What a Phage-Related Protein Asks of a Small Binder

The target is a phage-related protein from candidate phyla bacteria, and the chain shown may be only one domain of it. The binder is a 64-residue miniprotein with three helices.

Target sequence: MAWNIYFFQTARGEKVVKEFIKNLEGKTIGKISHNLDLLKIHGPFLGMPYSKKLTKEISELRIRGREEIRILYTFSKNSIYLLHAFKKKTQKTPKKEIKIAEERKNILDTI

Starting binder, the first template: EEEEEDVSEEELKEEARKTLIMLKNMGYTKKEIKERAQKAKEMYEKKGMKAIVMYLELILELVQ

Predicted starting complex, target first:
Amino acid sequence: MAWNIYFFQTARGEKVVKEFIKNLEGKTIGKISHNLDLLKIHGPFLGMPYSKKLTKEISELRIRGREEIRILYTFSKNSIYLLHAFKKKTQKTPKKEIKIAEERKNILDTI
Amino acid sequence: EEEEEDVSEEELKEEARKTLIMLKNMGYTKKEIKERAQKAKEMYEKKGMKAIVMYLELILELVQ
Repeated sequence: MAWNIYFFQTARGEKVVKEFIKNLEGKTIGKISHNLDLLKIHGPFLGMPYSKKLTKEISELRIRGREEIRILYTFSKNSIYLLHAFKKKTQKTPKKEIKIAEERKNILDTI
Repeated sequence: EEEEEDVSEEELKEEARKTLIMLKNMGYTKKEIKERAQKAKEMYEKKGMKAIVMYLELILELVQ
């Protein structure tokens, strides 16, 4: 059974991750689409090299190539929510990026 | 080219353990994990996707 993937929306309805992706090179967008298809099929079973568990609730989708993209996501009510996206600048995911994702997950949990 | 964090065999096993913990917390039984991992492995073997197959093999090894 395939998982549903949703983009996080701010209180104003902004799909911040979707807008981030739209500004990337077409080749990178294609790689993201492929990796999201894998995520839809595997859900919580998806792992290395495509995904890494950062915390108990936050996972990181890894897009490799000319643009190194990371998409932080979580599972909620049998769905996958894409919470935050950024360009990789360091080997370890900075705490600030994880904090953004956690704050957005907390918002989902209160709905 | 890009200097990645090298992923040792031990690190891959630790990621597989984290996945198993997550699956257990989400309510998947041992039987369900085995069945889904095996089915996915067979599908991706046919597609030639070696990296995900290797990871699924670690899941199957650790879930025993």

Where does the binder sit? Mostly on a target loop running from Pro44 to Tyr50, flanked by Trp3, helix residues Leu38 and His42, and strand residues Lys52, Lys53, Arg62 and Phe75. The loop offers mainly greasy and aromatic surface; the lysines and arginine add positive charge. The binder's helix 1 lies along the lysines and the loop, while helices 2 and 3 cover the rest. Every structure and binding outcome here is a computed estimate, and only experiments could confirm it.

1. Does the double substitution Glu4→Met, Glu15→Gly hurt the binder's binding? Yes, the mutant is predicted to bind less well, and the template stays. In the template, the binder's Glu15, on helix 1, lies against the target's Met48 and Lys52 and hydrogen-bonds to the backbone of Lys53. Glu4, in the leading loop, only grazes Arg64. The mutant has no reliable modelled placement, so its contacts cannot be read. Glycine has no side chain to replace glutamate's contacts, which may explain the loss, though the two changes come together.

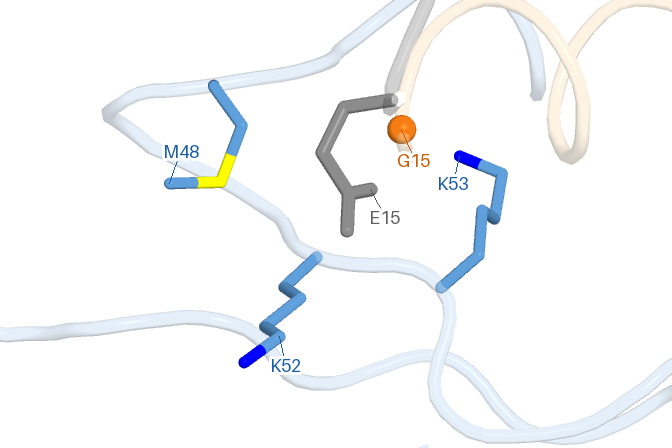
Glu15→Gly beside the target's Met48, Lys52 and Lys53, with the old side chain gray, the new one orange and the target's residues blue. Throughout, dashed lines are the polar contacts of just the one model drawn; the discussion ignores those that don't recur across predictions.

2. What happens to binding of the target when the binder carries Glu5→Thr and Arg36→Glu? Predicted binding stays about level, and the template is kept. Glu5, in the leading loop, forms a salt bridge with the target's Arg62; uncharged Thr5 cannot, and it makes no steady contact. On helix 2, Glu36 still rests on Phe45, as Arg36 did. So a salt bridge disappears at no visible net cost, but the pairing could hide two small opposing effects.

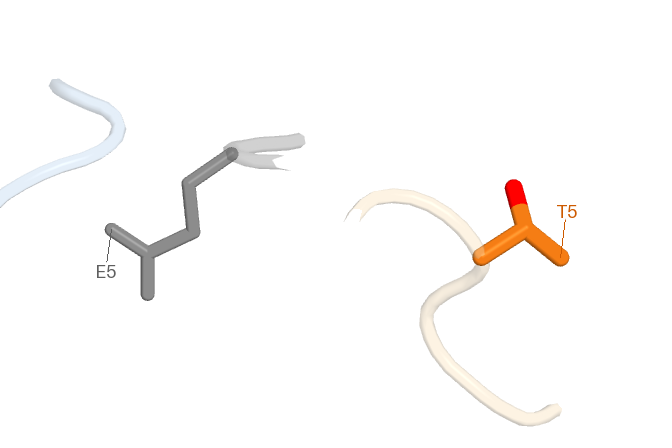
Glu5→Thr, with the old binder laid onto the new pose; no target residue is close enough to be drawn.

3. True or false: Glu15→His together with Ile52→Thr strengthens binding to the target. False; predicted binding gets much weaker, and the template stands. Glu15 is the helix 1 residue that reaches Met48, Lys52 and Lys53, while Ile52, on helix 3, lies against the target's Tyr50. The mutant yields no dependable complex, so neither new contact can be described. Threonine is smaller and more polar than isoleucine, which plausibly suits Tyr50 less well, but the blame cannot be divided.

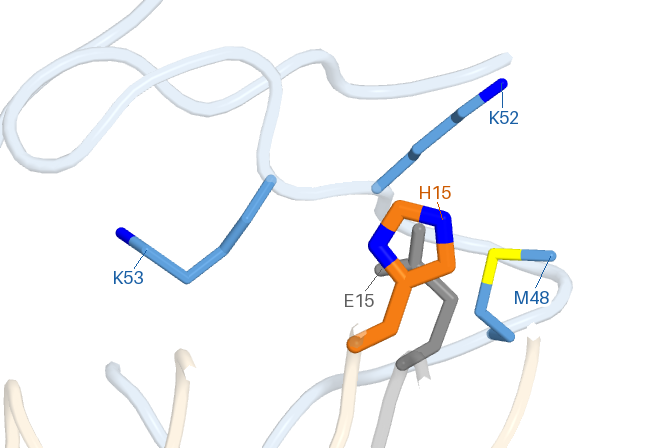
Glu15→His near the target's Met48, Lys52 and Lys53.

4. Identify the impact of Glu3→Asp, Glu4→Ala and Tyr55→Leu on the binding strength of this binder. Predicted strength is essentially unaffected, so the template carries on. Tyr55, on helix 3, covers the target's Gly47 and Met48; Leu55 keeps only Gly47. In the leading loop, Asp3 now brushes Arg64 while Ala4 loses that faint touch. Elsewhere, the binder's Val7 leaves Met48 and Ala51 leaves Pro49, but Thr19 gains Lys53 and Ala37 gains Phe45. These gains may offset the losses.

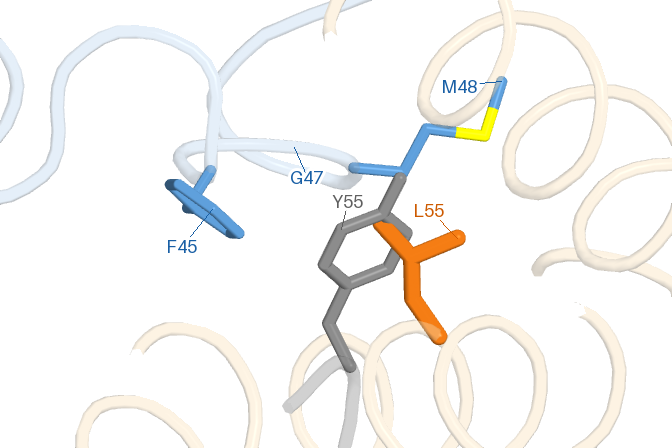
Tyr55→Leu with the target's Phe45, Gly47 and Met48.

5. Does the combination Asn25→Gln, Tyr28→Phe and Ile52→Lys hurt the binder's binding? Yes, binding is predicted to weaken, and none of the three is kept. Helix 1's residue 25 has no steady contact before or after. In the loop after helix 1, Tyr28 touches Pro44 and Phe45; Phe28 touches Trp3 and Phe45. On helix 3, Lys52 gives up Tyr50 for Pro49 and hydrogen bonds to the backbones of Leu46 and Met48. Meanwhile Glu5's salt bridge with Arg62 and Ala51's contact with Pro49 vanish. New hydrogen bonds evidently do not guarantee a better total; burying a lysine's charge may be costly.

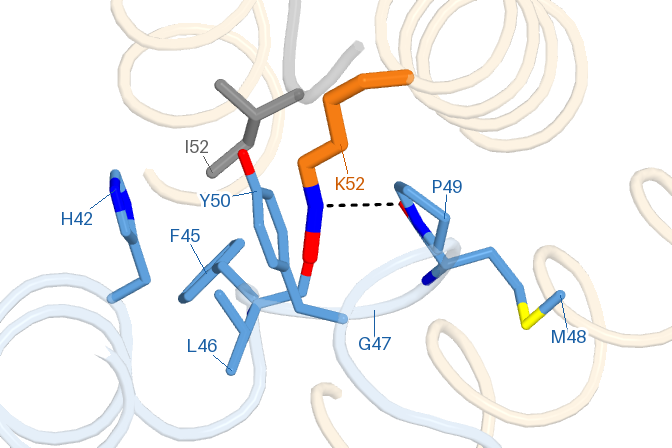
Ile52→Lys among the target's His42, Phe45, Leu46, Gly47, Met48, Pro49 and Tyr50.

6. What happens to binding when Glu15→Trp and Met22→Trp sit together on helix 1? It is predicted to deteriorate badly, and the template remains. Glu15 serves Met48, Lys52 and Lys53; Met22, further along the same helix, covers Lys53 and Phe75. With both tryptophans the modelled complex is no longer trustworthy, so no replacement contacts can be named. Two such bulky side chains may be too large for a closely packed helix face, though which one matters more is unknown.

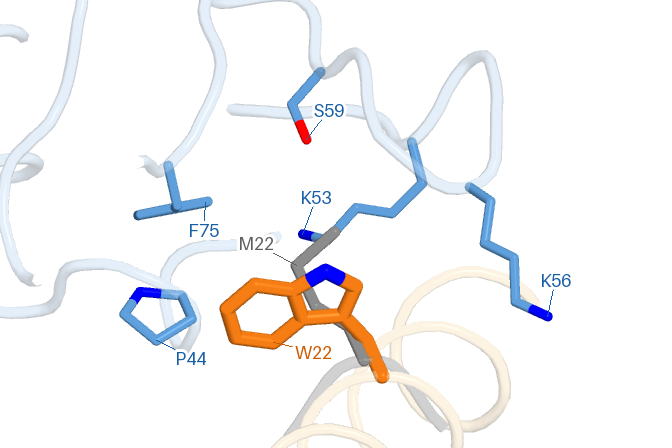
Met22→Trp, the variant laid onto the earlier design's pose, with the target's Pro44, Lys53, Lys56, Ser59 and Phe75.

7. True or false: Glu3→Asn, Glu15→Gln and Arg36→Thr strengthen binding to the target. True, binding is predicted to improve, and all three enter the template. Gln15 keeps Glu15's contacts with Met48 and Lys52 and its hydrogen bond to the Lys53 backbone, and also packs against Lys53 itself. Thr36 still rests on Phe45, and residue 3 has no steady contact either way. Glutamine is close to glutamate in size and stays polar, which may be why the old contacts survive, but the gain belongs to the trio.

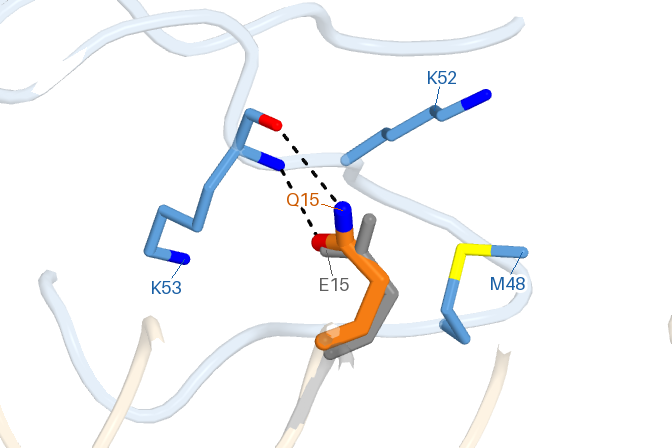
Glu15→Gln beside the target's Met48, Lys52 and Lys53.

8. Identify the impact of Glu4→Asp and Asn25→Asp on binding strength. Predicted strength is unchanged, so this template, with Asn3, Gln15 and Thr36, stays as it is. The shorter Asp4 loses a faint touch on Arg64, while Asp25, on helix 1, gains an equally faint one on the target's Lys56. Met22 also picks up Pro44. Both substituted residues sit at the margin of the interface, which fits the small effect.

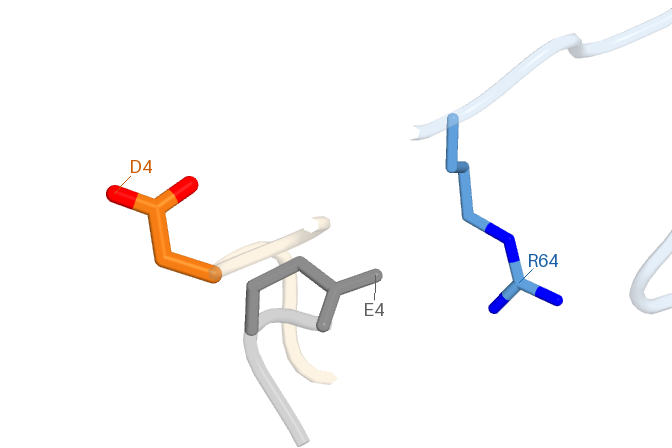
Glu4→Asp near the target's Arg64.

9. Does pairing Tyr28→Trp with Tyr55→Phe hurt the binder's binding? Yes, the mutant is predicted to bind less well, and both tyrosines stay. Trp28 keeps Phe45 but loses Pro44; Phe55, on helix 3, keeps Gly47 but loses Met48. All four side chains are aromatic, so aromaticity alone does not preserve these contacts. Two narrowed contacts may add up to the loss.

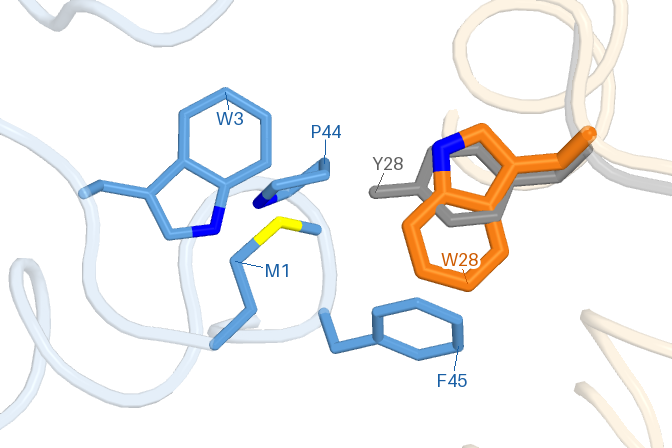
Tyr28→Trp with the target's Met1, Trp3, Pro44 and Phe45.

10. What happens when the binder carries Gln15→Tyr, Thr36→Trp and Ile52→Leu? Binding is predicted to fall sharply, and the template is unchanged. The three replaced residues touch, in turn, the Met48 and lysine patch, Phe45, and Tyr50. The mutant has no settled modelled position, so its contacts remain unknown. Tyr15 and Trp36 are much bulkier than the residues they replace, and crowding is a reasonable suspicion, not a demonstrated cause.

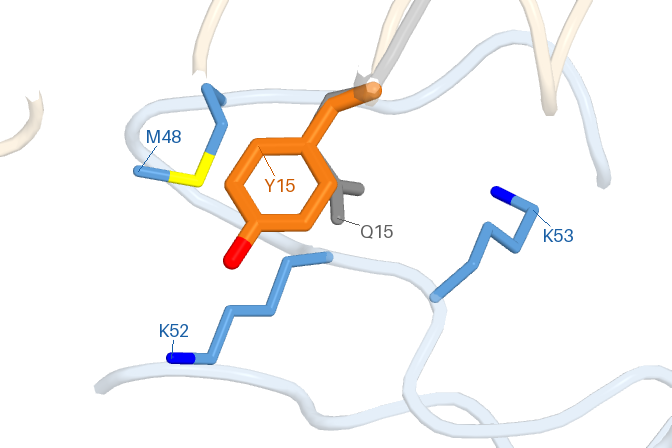
Gln15→Tyr beside the target's Met48, Lys52 and Lys53.

11. True or false: Met22→His with Ile52→Leu strengthens binding to the target. True, predicted binding improves, and both join the template. On helix 1, His22 keeps Met22's contacts with Lys53 and Phe75 and adds a hydrogen bond to Lys53. On helix 3, Leu52 keeps Tyr50 and adds Pro49. Leucine matches isoleucine in size and greasiness, so its good fit is unsurprising, but the two contributions cannot be separated.

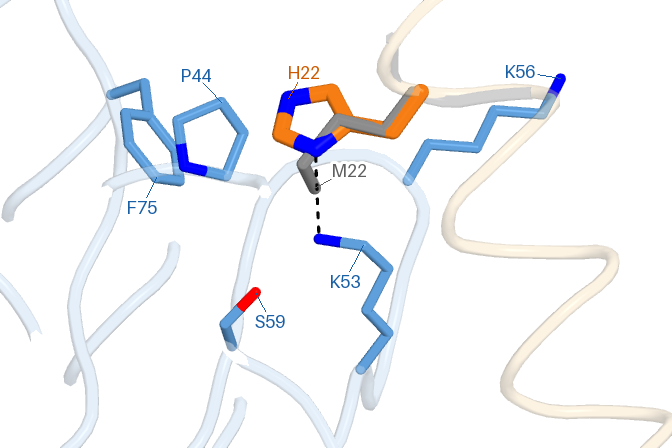
Met22→His near the target's Pro44, Lys53, Lys56, Ser59 and Phe75.

12. Identify the impact of Thr19→Gly and Met49→Lys on binding strength. It is predicted to increase, so both are carried forward. The contacts would hardly suggest it. Gly19, on helix 1, keeps a faint touch on Lys53 but loses one on Pro44. Lys49, in the loop before helix 3, gives up Leu38 and only grazes Tyr50, where Met49 had lain against both. Even His22's hydrogen bond to Lys53 goes. The contacts do not explain this gain.

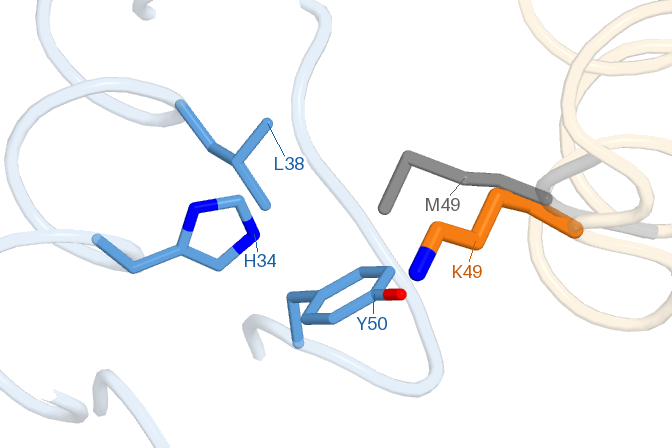
Met49→Lys with the target's His34, Leu38 and Tyr50.

13. Does the triple substitution Leu23→Ile, Tyr44→Met, Tyr55→Val hurt the binder's binding? Yes, severely, by prediction, and the template keeps its residues. Leu23, on helix 1, packs on Pro44 and Phe45. Tyr44, on helix 2, covers Leu38 and His42 and hydrogen-bonds to His42. Tyr55 covers Gly47 and Met48. The mutant has no credible modelled arrangement. Losing two aromatic rings at once may be part of the trouble, but three contact positions change together.

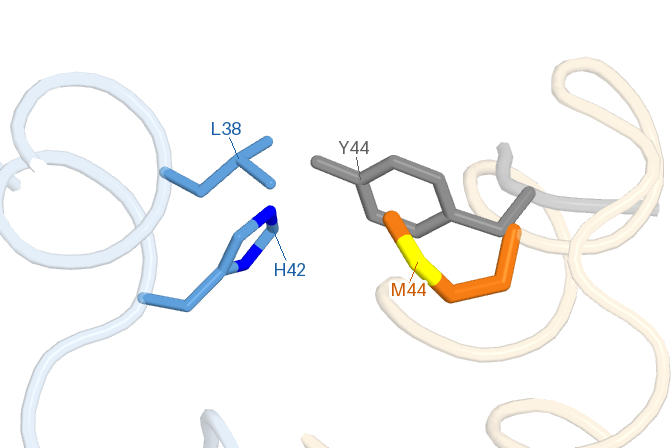
Tyr44→Met, the variant laid onto the earlier design's pose, with the target's Leu38 and His42.

14. What happens to binding when the binder carries Glu1→Arg and Lys49→Ala? It is predicted to stay level, and the template still has Glu1 and Lys49. Residue 1 has no steady contact in either version, even with its charge reversed. Ala49 grazes Tyr50 just as Lys49 did, and the binder's Met43 gains His42. Neither position appears to be gripping the target.

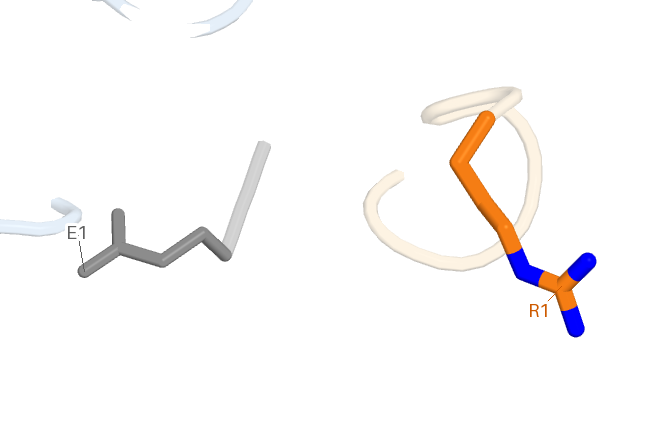
Glu1→Arg, with the old binder laid onto the new pose; no target residue is close enough to be drawn.

15. True or false: Glu4→Lys and Lys18→Arg strengthen binding to the target. False; predicted binding is essentially unchanged, and neither is adopted. Lys4 only brushes Arg64. On helix 1, Arg18 stays against Lys53, as Lys18 did, and adds a hydrogen bond to that residue's backbone. Both new side chains are positive and face positive target residues, which might offset the extra bond.

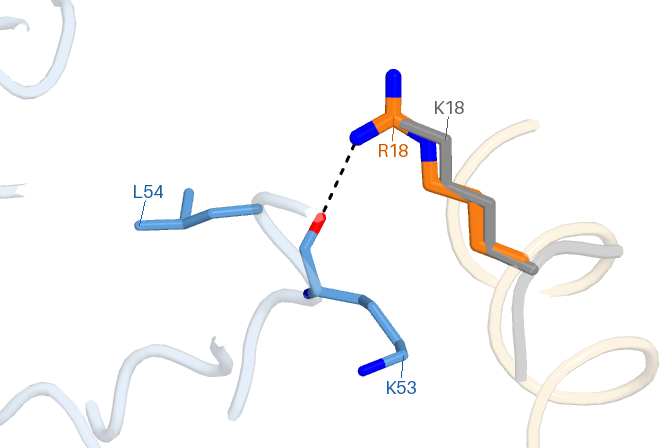
Lys18→Arg with the target's Lys53 and Leu54.

16. Identify the impact of Tyr44→Phe and Ala51→Thr on binding strength. It is predicted to rise, and both enter the template. Phe44 loses the hydrogen bond to His42 yet still covers Leu38 and His42. Thr51, on helix 3, stays on Pro49. Around them, Ala37 gains Phe45, Met43 gains His42 and Leu52 gains Gly47. Keeping the aromatic ring may matter more than keeping the hydroxyl, though Thr51 arrives at the same time.

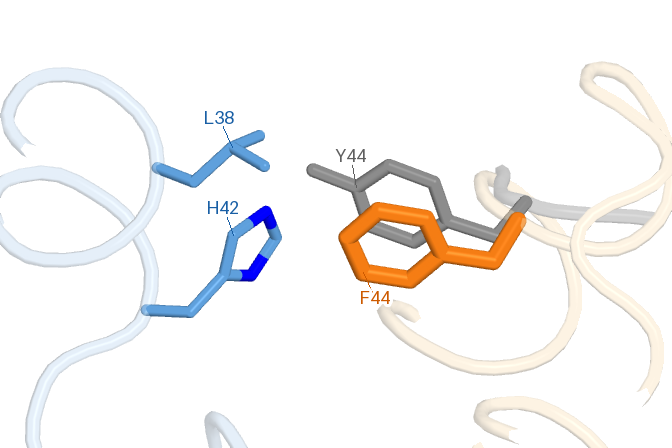
Tyr44→Phe beside the target's Leu38 and His42.

17. Does Glu1→Asp with Thr51→Val hurt the binder's binding? No, predicted binding is essentially unchanged, and the template retains Glu1 and Thr51. Asp1 faintly touches Tyr50. Val51 packs on Pro49, just as Thr51 does. Valine and threonine are similar in size, which may be why the swap passes unnoticed.

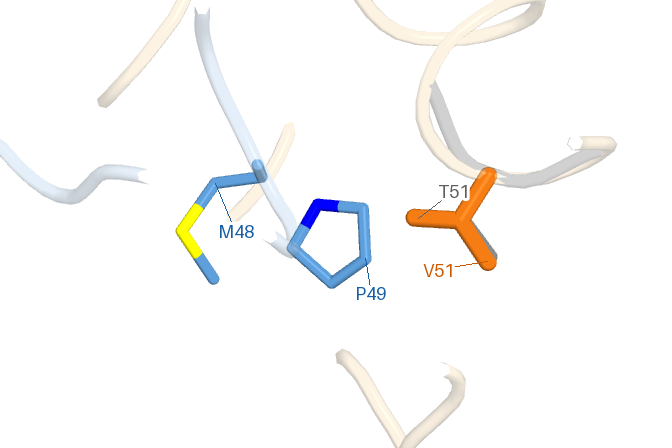
Thr51→Val with the target's Met48 and Pro49.

The last template is therefore the best design overall, and it is predicted to bind far better than the starting binder.

Final sequence: EENEEDVSEEELKEQARKGLIHLKNMGYTKKEIKETAQKAKEMFEKKGKKTLVMYLELILELVQ

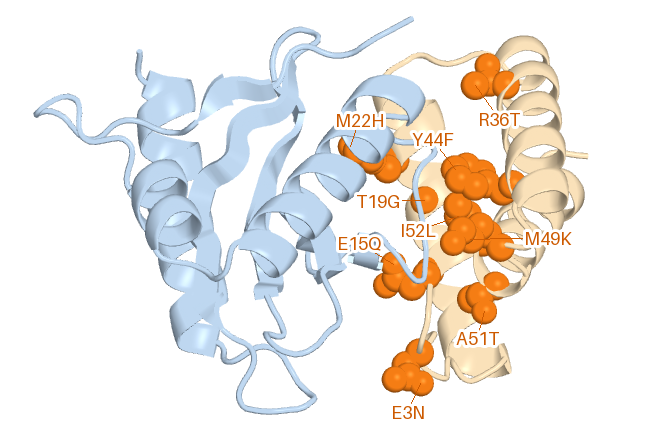
The whole final complex, target pale blue and binder pale orange, with the side chains that differ from the start as orange spheres.

So what does this target want from a binder? The predictions favor a greasy, partly aromatic cover over the Pro44 to Tyr50 loop: Leu23, Met26 and Tyr28 around Pro44 and Phe45, Leu12 on Met48, and Leu52 and Tyr55 around Gly47 and Tyr50. Position 52 appears to want a greasy side chain: leucine features in a gain, while threonine and lysine appear only in weaker mutants. Tyr28 is best left alone, since both aromatic replacements come with losses. Tyr55 is less clear: leucine is tolerated, but phenylalanine and valine appear in weaker combinations.

Position 15 seems to want a mid-sized polar side chain, and glutamine serves best; glycine, histidine, tryptophan and tyrosine all accompany losses. Position 22 accepts histidine, whereas tryptophan there belongs to a failed pair. At position 44, an aromatic ring on Leu38 and His42 looks more useful than methionine, and the hydroxyl looks dispensable. Small residues suit positions 36 and 51.

What should be avoided? Chiefly bulky aromatics at positions 15, 22 and 36, and polar or charged replacements at position 52. Positions 1 and 4 seem to offer little to gain. Glu5's salt bridge with Arg62 remains in the final model, but its loss alongside another change left predicted binding level. Most of these lessons come from combined substitutions, so they are leads to test one change at a time.